# Side-chain swaps in a minibinder against the Kelch-like protein 4 BTB domain

Target, the BTB domain of human Kelch-like protein 4: CDVLLIAGHLRIPAHRLVLSAVSDYFAAMFTNDVLEAKQEEVRMEGVDPNALNSLVQYAYTGVLQLKE

Starting design, a 91-residue minibinder: SPRARALRRAIRRAIRNARAALAKLRRIAGDDPETLALVRRAERDLRRLVRKFARVDDSPDSLAALKLEVFDKMLSDLLRIANKIEEKRNQ

In silico complex, binder last:
């Protein structure tokens, strides 16, 4: 893993190339010349930690799991 | 071509996965009007993407672009819905 996504207290290790390969959202994040694109840790503002975790899992597996 | 067939299988998988994820989130959304509005937006986007898939030619570039479009659009929509669900739970 080469990036740590942070929402609240949640820390999600991920691979920039995997996320960028499947999502223009993450590809734009990692290829812009903004501060977030160069950091090992990226804080996700305005995103619920459980929602983020579910969608990262969806990006890697194709399956969404969210507590009911 | 083998590459085009593989890309079409990947697009079908992405659509199937998006449908399943959306159905789960629709069930969880219950009767909340704000969340259901986001669900309906995602449903419209998915229908549009399915129509695009029906028309797409077999060039690998066109198929690869559509694969990314399906995944990116649905990921964005699903995140909006999941975020709204959790926001409502935290109120």
């Amino acid at each position: 893993c080469d990036v740590l996504l942070i929402a609240g207290h949640l820390r999600i290790p991920a691979h920039r190339l995997v996320l960028s390969a499947v999502s223009d959202y993450f590809a734009a994040m990692f290829t812009n010349d903004v501060l977030e694109a160069k950091q090992e840790e990226v804080r996700m503002e305005g995103v619920d930690p459980n929602a983020l975790n579910s969608l990262v899992q969806y990006a890697y597996t194709g399956v969404l799991q969210l507590k009911e | 071509s083998p590459r085009a067939r593989a890309l079409r299988r990947a697009i079908r998988r992405a659509i199937r996965n998006a449908r399943a994820a959306l159905a789960k989130l629709r069930r969880i959304a219950g009767d909340d009007p704000e969340t259901l509005a986001l669900v309906r937006r995602a449903e419209r986007d998915l229908r549009r993407l399915v129509r695009k898939f029906a028309r797409v030619d077999d060039s690998p570039d066109s198929l690869a672009a559509l694969k990314l479009e399906v995944f990116d659009k649905m990921l964005s929509d699903l995140l909006r819905i999941a975020n709204k669900i959790e926001e409502k739970r935290n109120q």

The site combined a largely hydrophobic helical surface (target Val22, Ala51, Leu55, Tyr58 and Ala59) with loops running from Gly46 to Asp48 and from Gly62 to Glu68. Target Asp24 and Asp48 added negative charge. The binder's first helix lay against target Tyr58 and the loop around Leu64, while its third helix crossed the hydrophobic surface.

All structures and binding effects described here came from computation, with no measurement behind them. Each variant was built on and compared with the working design, the best one up to that point.

## Variant 1: leucine 79 to isoleucine

Binder Leu79, in the third helix, rested against target Ala51 and Leu55. With isoleucine there, the variant came out behind in the prediction. It had no reliable pose, but branching next to the backbone may have fitted this helical position less well.

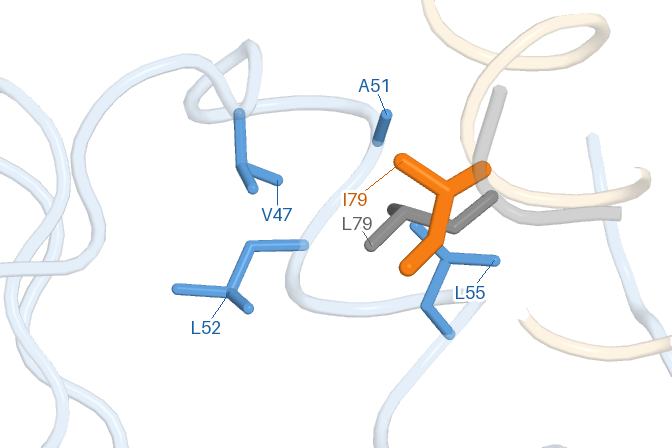
Leucine 79 to isoleucine, with the old side chain gray, the new one orange, and target Val47, Ala51, Leu52 and Leu55 blue. Only one of the repeated predictions is pictured each time, with dashes for its possible hydrogen bonds; a bond that most other predictions lack is treated as absent in the text.

## Variant 2: alanine 21 to valine

In the first helix, binder Ala21 touched target Tyr58 and Leu64. Valine made the design less likely to bind, by the model. No dependable placement emerged, and a space suited to a methyl group may have been too tight for valine.

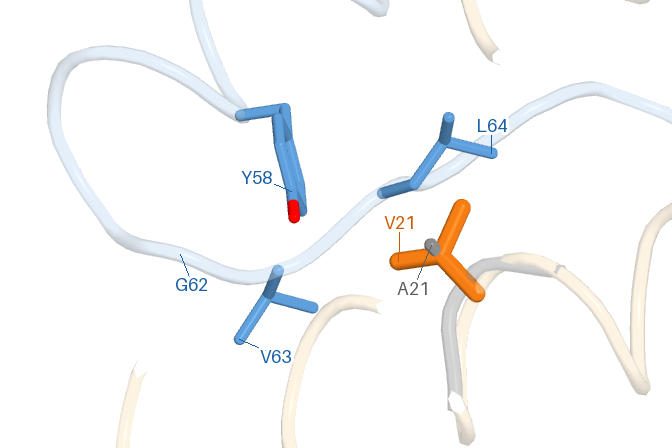
Alanine 21 to valine, overlaid on the earlier pose near target Tyr58 and Leu64.

## Variant 3: asparagine 17 to aspartate, arginine 89 to lysine

Binder Asn17 lay against target Gly62. Binder Arg89, late in the third helix, hydrogen-bonded to the target Lys67 backbone and touched Glu68. The double swap was inferior by the score. Its contacts were uncertain, and either the new acid or lysine's shorter reach could have been responsible.

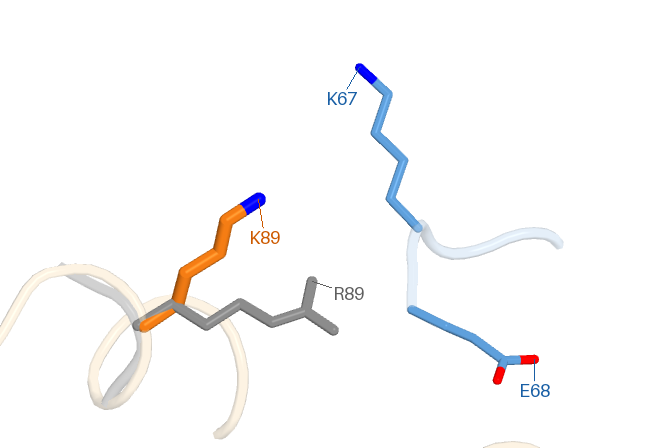
Arginine 89 to lysine, overlaid on the earlier pose beside target Lys67 and Glu68.

## Variant 4: leucine 79 to tryptophan, glutamate 86 to arginine

Binder Leu79 covered target Ala51 and Leu55, while binder Glu86 touched target Asn50, Leu66 and the similarly charged Asp48. Together the swaps were predicted to be damaging. The complex was poorly defined. The bulky indole may have outweighed any relief of charge repulsion, though the effects could not be separated.

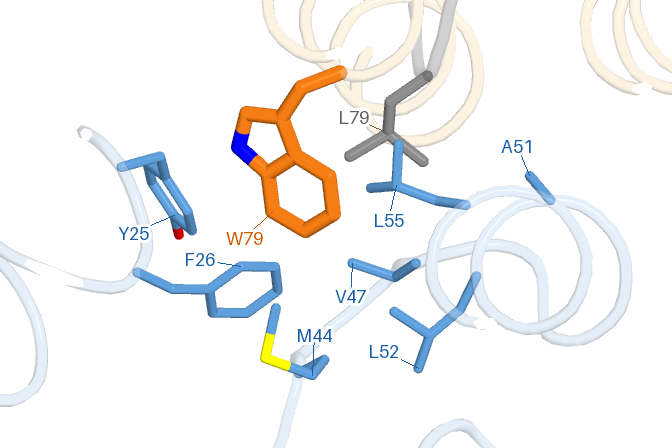
Leucine 79 to tryptophan among target Tyr25, Phe26, Val47, Ala51 and Leu55.

## Variant 5: aspartate 72 to asparagine, leucine 79 to tyrosine

Binder Asp72, in the third helix, hydrogen-bonded to the backbone of target Asp24 and Tyr25, close to Asp24's negative charge. Its swap was paired with tyrosine in place of Leu79, the contact for target Ala51 and Leu55. This variant came out far behind in the prediction and lacked a trustworthy pose. An oversized ring at 79 was again a plausible cause, although asparagine was never tested alone.

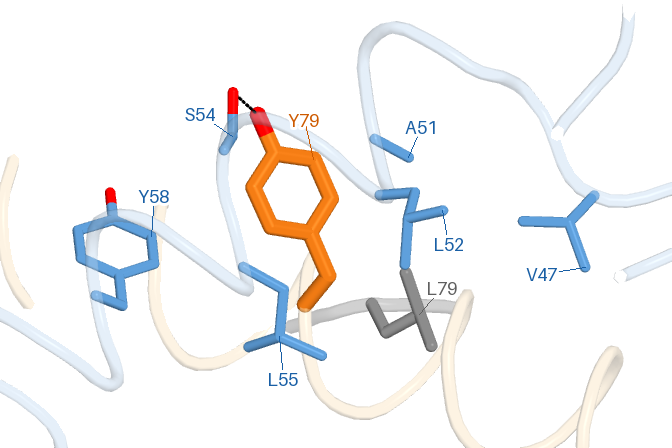
Leucine 79 to tyrosine near target Ala51, Leu55 and Tyr58.

## Variant 6: alanine 18 to arginine

The backbone of binder Ala18, in the first helix, hydrogen-bonded to target Tyr58. Arginine left the design far less likely to bind, by the model. The binder could not be placed with confidence; a long side chain perhaps obstructed the close approach to Tyr58.

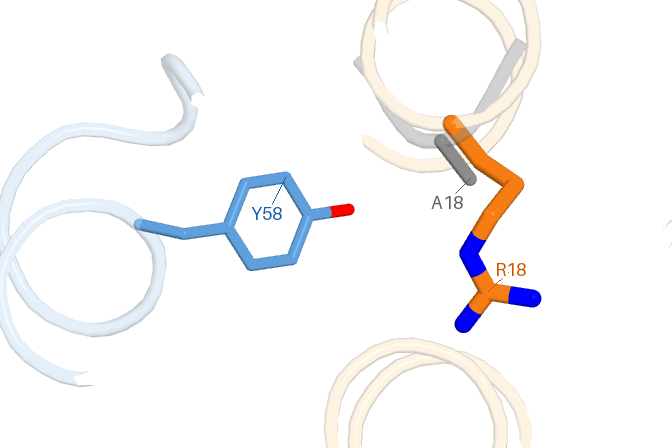
Alanine 18 to arginine, overlaid on the earlier pose beside target Tyr58.

## Variant 7: isoleucine 28 to tyrosine, asparagine 90 to histidine

Binder Ile28, in the first helix, touched target Leu66, and Asn90, near the binder's C-terminus, hydrogen-bonded to target Asp48. The pair was predicted to be tolerated, with essentially no change, and was not kept.

Tyr28 reached target Leu66 and Glu68, and His90 preserved the hydrogen bond. Binder Asp72 and Leu75 gained contacts with target Val22 and Ser23 respectively, while binder Phe71 lost target Tyr58 and Ala59. Gains and losses may have balanced.

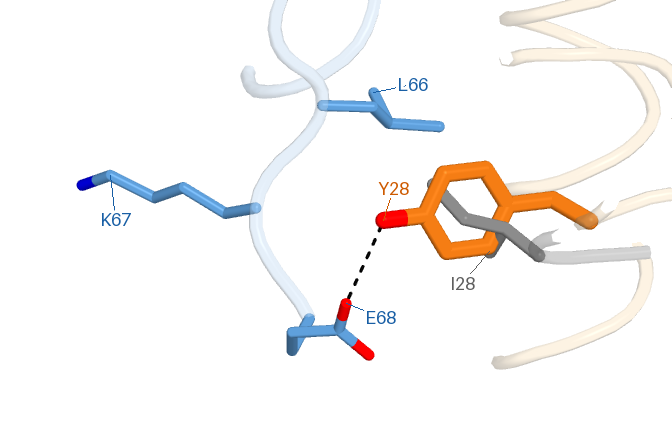
Isoleucine 28 to tyrosine beside target Leu66, Lys67 and Glu68.

## Variant 8: asparagine 83 to serine

From the third helix, binder Asn83 hydrogen-bonded to the backbone of target Gly46 and Asp48. Serine was inferior by the score. The geometry remained unsettled, but serine was possibly too short to reach that loop.

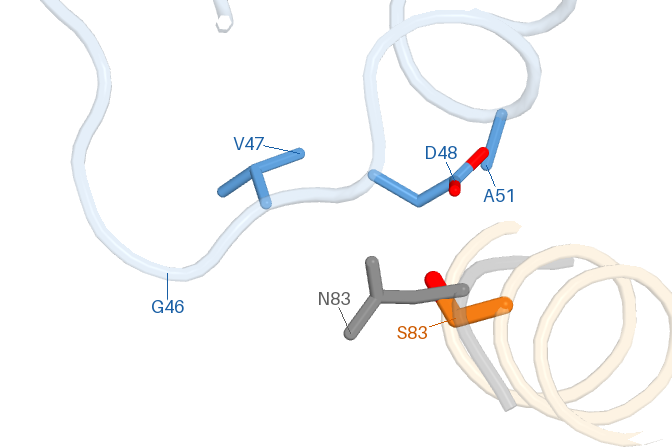
Asparagine 83 to serine near target Gly46, Val47 and Asp48.

## Variant 9: asparagine 17 to glutamate

Binder Asn17 met the target loop at Gly62. The swap to glutamate was predicted to be damaging, and no reliable contacts were available to explain why. Along with variant 3, it suggested that an acid suited this position poorly.

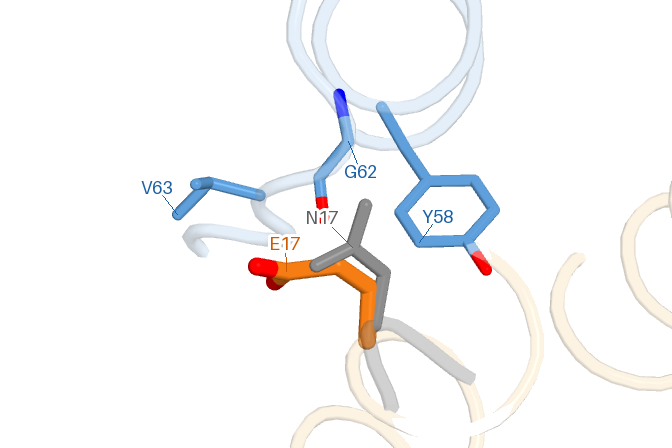
Asparagine 17 to glutamate, overlaid on the earlier pose near target Tyr58, Gly62 and Val63.

## Variant 10: aspartate 72 to arginine

Binder Asp72 held the backbone of target Asp24 and Tyr25 while facing a like charge on Asp24. With arginine, the variant came out far ahead in the prediction and became the working design.

Arg72 formed a salt bridge with target Asp24, hydrogen-bonded to the Ser20 backbone and touched target Ala21. Binder Leu75 picked up target Ala59, while binder Phe71 lost target Tyr58. Turning repulsion into attraction was the likely source of the gain.

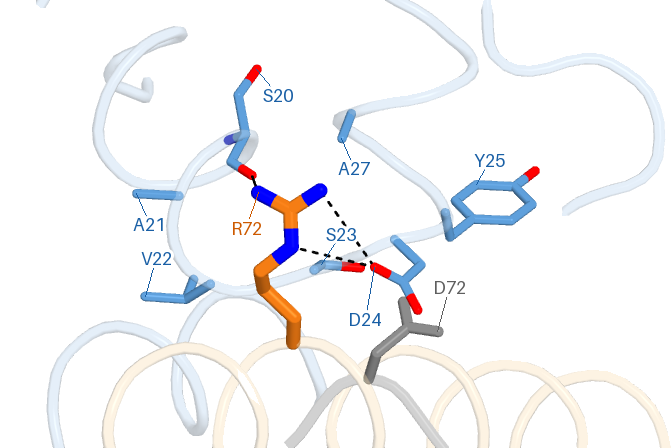
Aspartate 72 to arginine with target Ser20, Ala21, Asp24 and Tyr25.

## Variant 11: leucine 75 to phenylalanine, asparagine 83 to glutamine

In the working design's third helix, Leu75 contacted target Val22, Leu55, Tyr58 and Ala59, and binder Asn83 bonded to the backbone of target Gly46 and Asp48. The variant was far superior by the score, and both swaps were carried forward alongside Arg72.

Phe75 settled against target Val22, Ser23 and Leu55. Gln83 kept the bond to the target Asp48 backbone and lay along Val47 and Asp48, while binder Arg72 lost its contact with target Ala21. The ring may have filled the hydrophobic surface better, and the longer amide may have fitted the loop better, but neither swap could be credited alone.

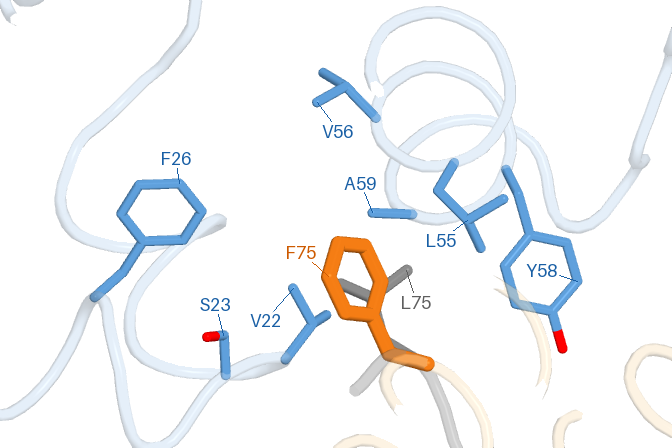
Leucine 75 to phenylalanine among target Val22, Ser23, Leu55, Tyr58 and Ala59.

## Variant 12: alanine 82 to lysine

Binder Ala82, in the third helix, sat against target Ala51. By the model, the lysine variant was far less likely to bind. Lys82 reached target Ala51 and Leu55, and binder Lys24 gained target Leu66. However, binder Ile85 and Glu86 lost Leu66, and binder Ile28 lost target Glu68. A long, charged side chain on a nonpolar patch probably disturbed the neighboring packing.

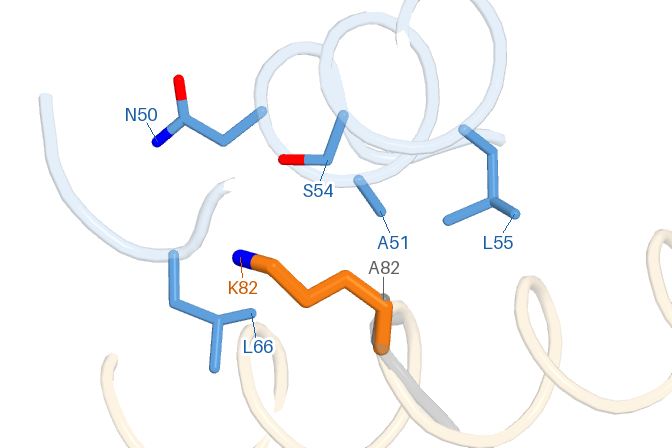
Alanine 82 to lysine near target Ala51, Leu55 and Leu66.

## Variant 13: arginine 72 to aspartate, glutamate 86 to arginine

Binder Arg72 paired with target Asp24, bonded to the Ser20 backbone and touched Val22 and Ser23. Binder Glu86 lay against target Asp48, Asn50 and Leu66. Reversing both charges was predicted to be severely damaging, and no credible pose resulted. Given variant 10, losing the salt bridge was a likely cause; the effect of Arg86 itself remained unknown.

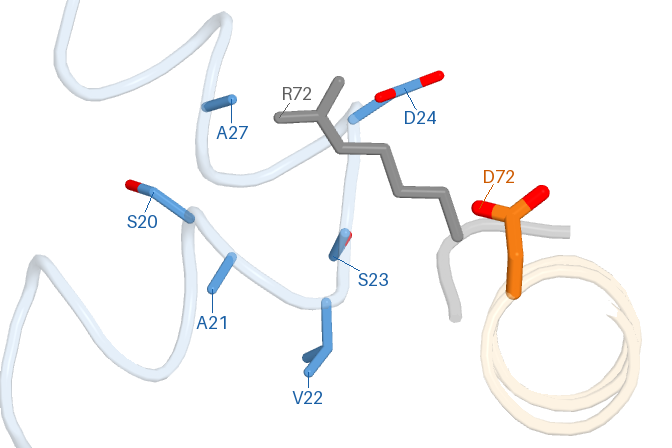
Arginine 72 to aspartate beside target Ser20, Val22, Ser23 and Asp24.

## Variant 14: phenylalanine 75 to leucine, alanine 82 to valine

Binder Phe75 touched target Val22, Ser23 and Leu55, and binder Ala82 touched target Ala51. The variant came out far behind in the prediction.

Leu75 instead met target Ala21, Tyr58 and Ala59, while Val82 added target Leu55, Leu64 and Leu66. Binder Leu68 and Phe71 shifted onto target Leu17, and binder Ile28 lost target Glu68. The smaller residue at 75, the larger one at 82, or both may have reseated the helix unfavorably, despite valine's wider contacts.

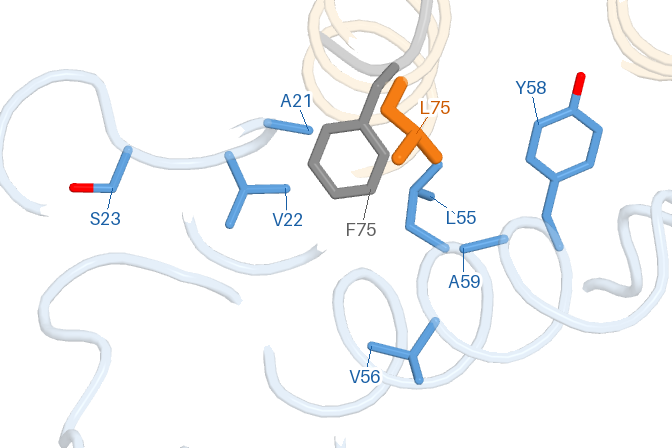
Phenylalanine 75 to leucine among target Ala21, Val22, Leu55, Tyr58 and Ala59.

## Variant 15: glutamine 83 to arginine

Binder Gln83 lay along target Val47 and Asp48 and bonded to the Asp48 backbone. Arginine was far inferior by the score. Its placement was uncertain, but the bulky guanidinium group may not have fitted the loop, even with an acid nearby.

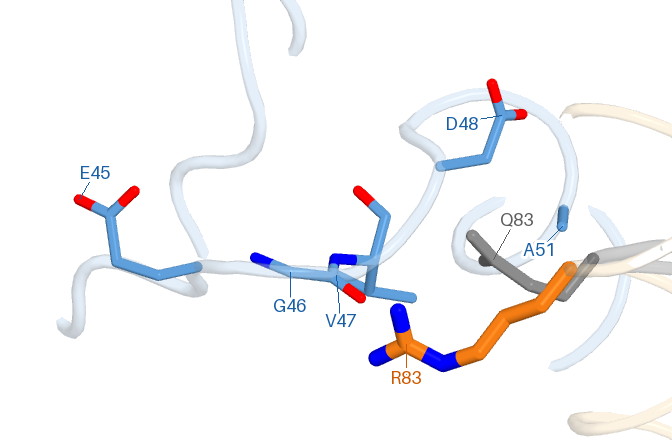
Glutamine 83 to arginine, overlaid on the earlier pose near target Glu45, Val47 and Asp48.

## Variant 16: glutamine 83 to glutamate

This swap replaced the binder's amide beside target Val47 and Asp48 with an acid of similar size. The variant was less likely to bind, by the model. Glu83 kept the backbone hydrogen bond but rested on target Ala51 instead, and binder Glu86 lost target Leu66. Repulsion from target Asp48 plausibly contributed.

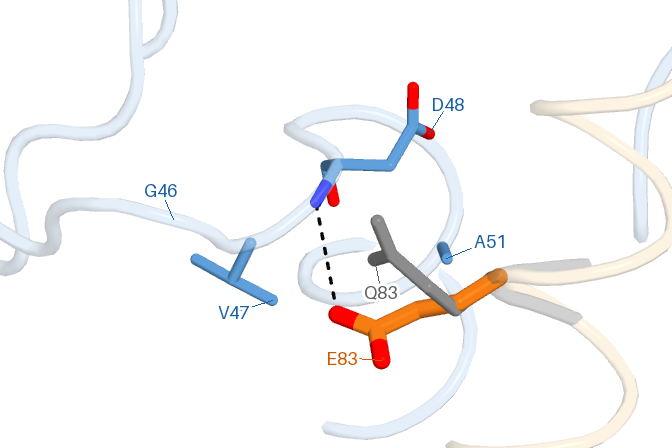
Glutamine 83 to glutamate with target Val47, Asp48 and Ala51.

## The final design and what the target favors

Variant 11 was the best overall and came out far ahead of the start in the prediction. It carried aspartate 72 to arginine, leucine 75 to phenylalanine and asparagine 83 to glutamine.

Final design: SPRARALRRAIRRAIRNARAALAKLRRIAGDDPETLALVRRAERDLRRLVRKFARVDDSPDSLAALKLEVFRKMFSDLLRIAQKIEEKRNQ

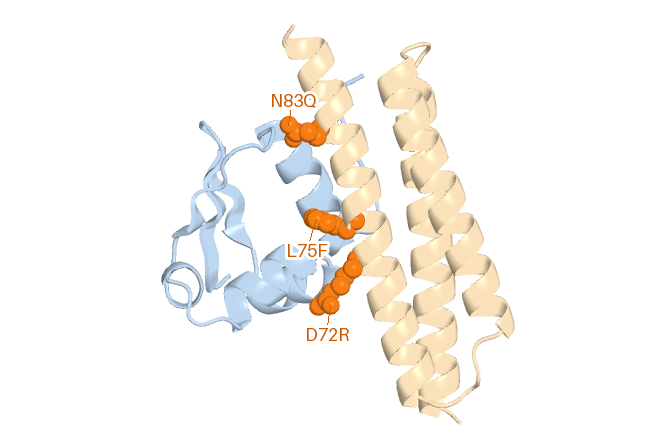
The final complex, with the target pale blue, the binder pale orange and the side chains that differ from the start as orange spheres.

The predictions favored an interface carried mainly by the binder's third helix. Position 72 did best with a long, positive side chain facing target Asp24. Phenylalanine at 75, against target Val22 and Leu55, was favored together with glutamine at 83, a neutral amide bonded to the target Asp48 backbone. Leucine remained the preferred residue at 79, as did small alanines at binder positions 18, 21 and 82. Positions 28 and 90 appeared more permissive.

The predictions argued against extra bulk at those alanines, an acid at 17 or 72, isoleucine at 79, and serine or a charged residue at 83. Aromatic rings at 79 also looked unfavorable, though they were tested only in pairs of swaps. A nearby target acid was not enough to justify a positive charge: arginine was favored beside Asp24, whereas position 83, beside Asp48, did best with a neutral side chain of suitable length.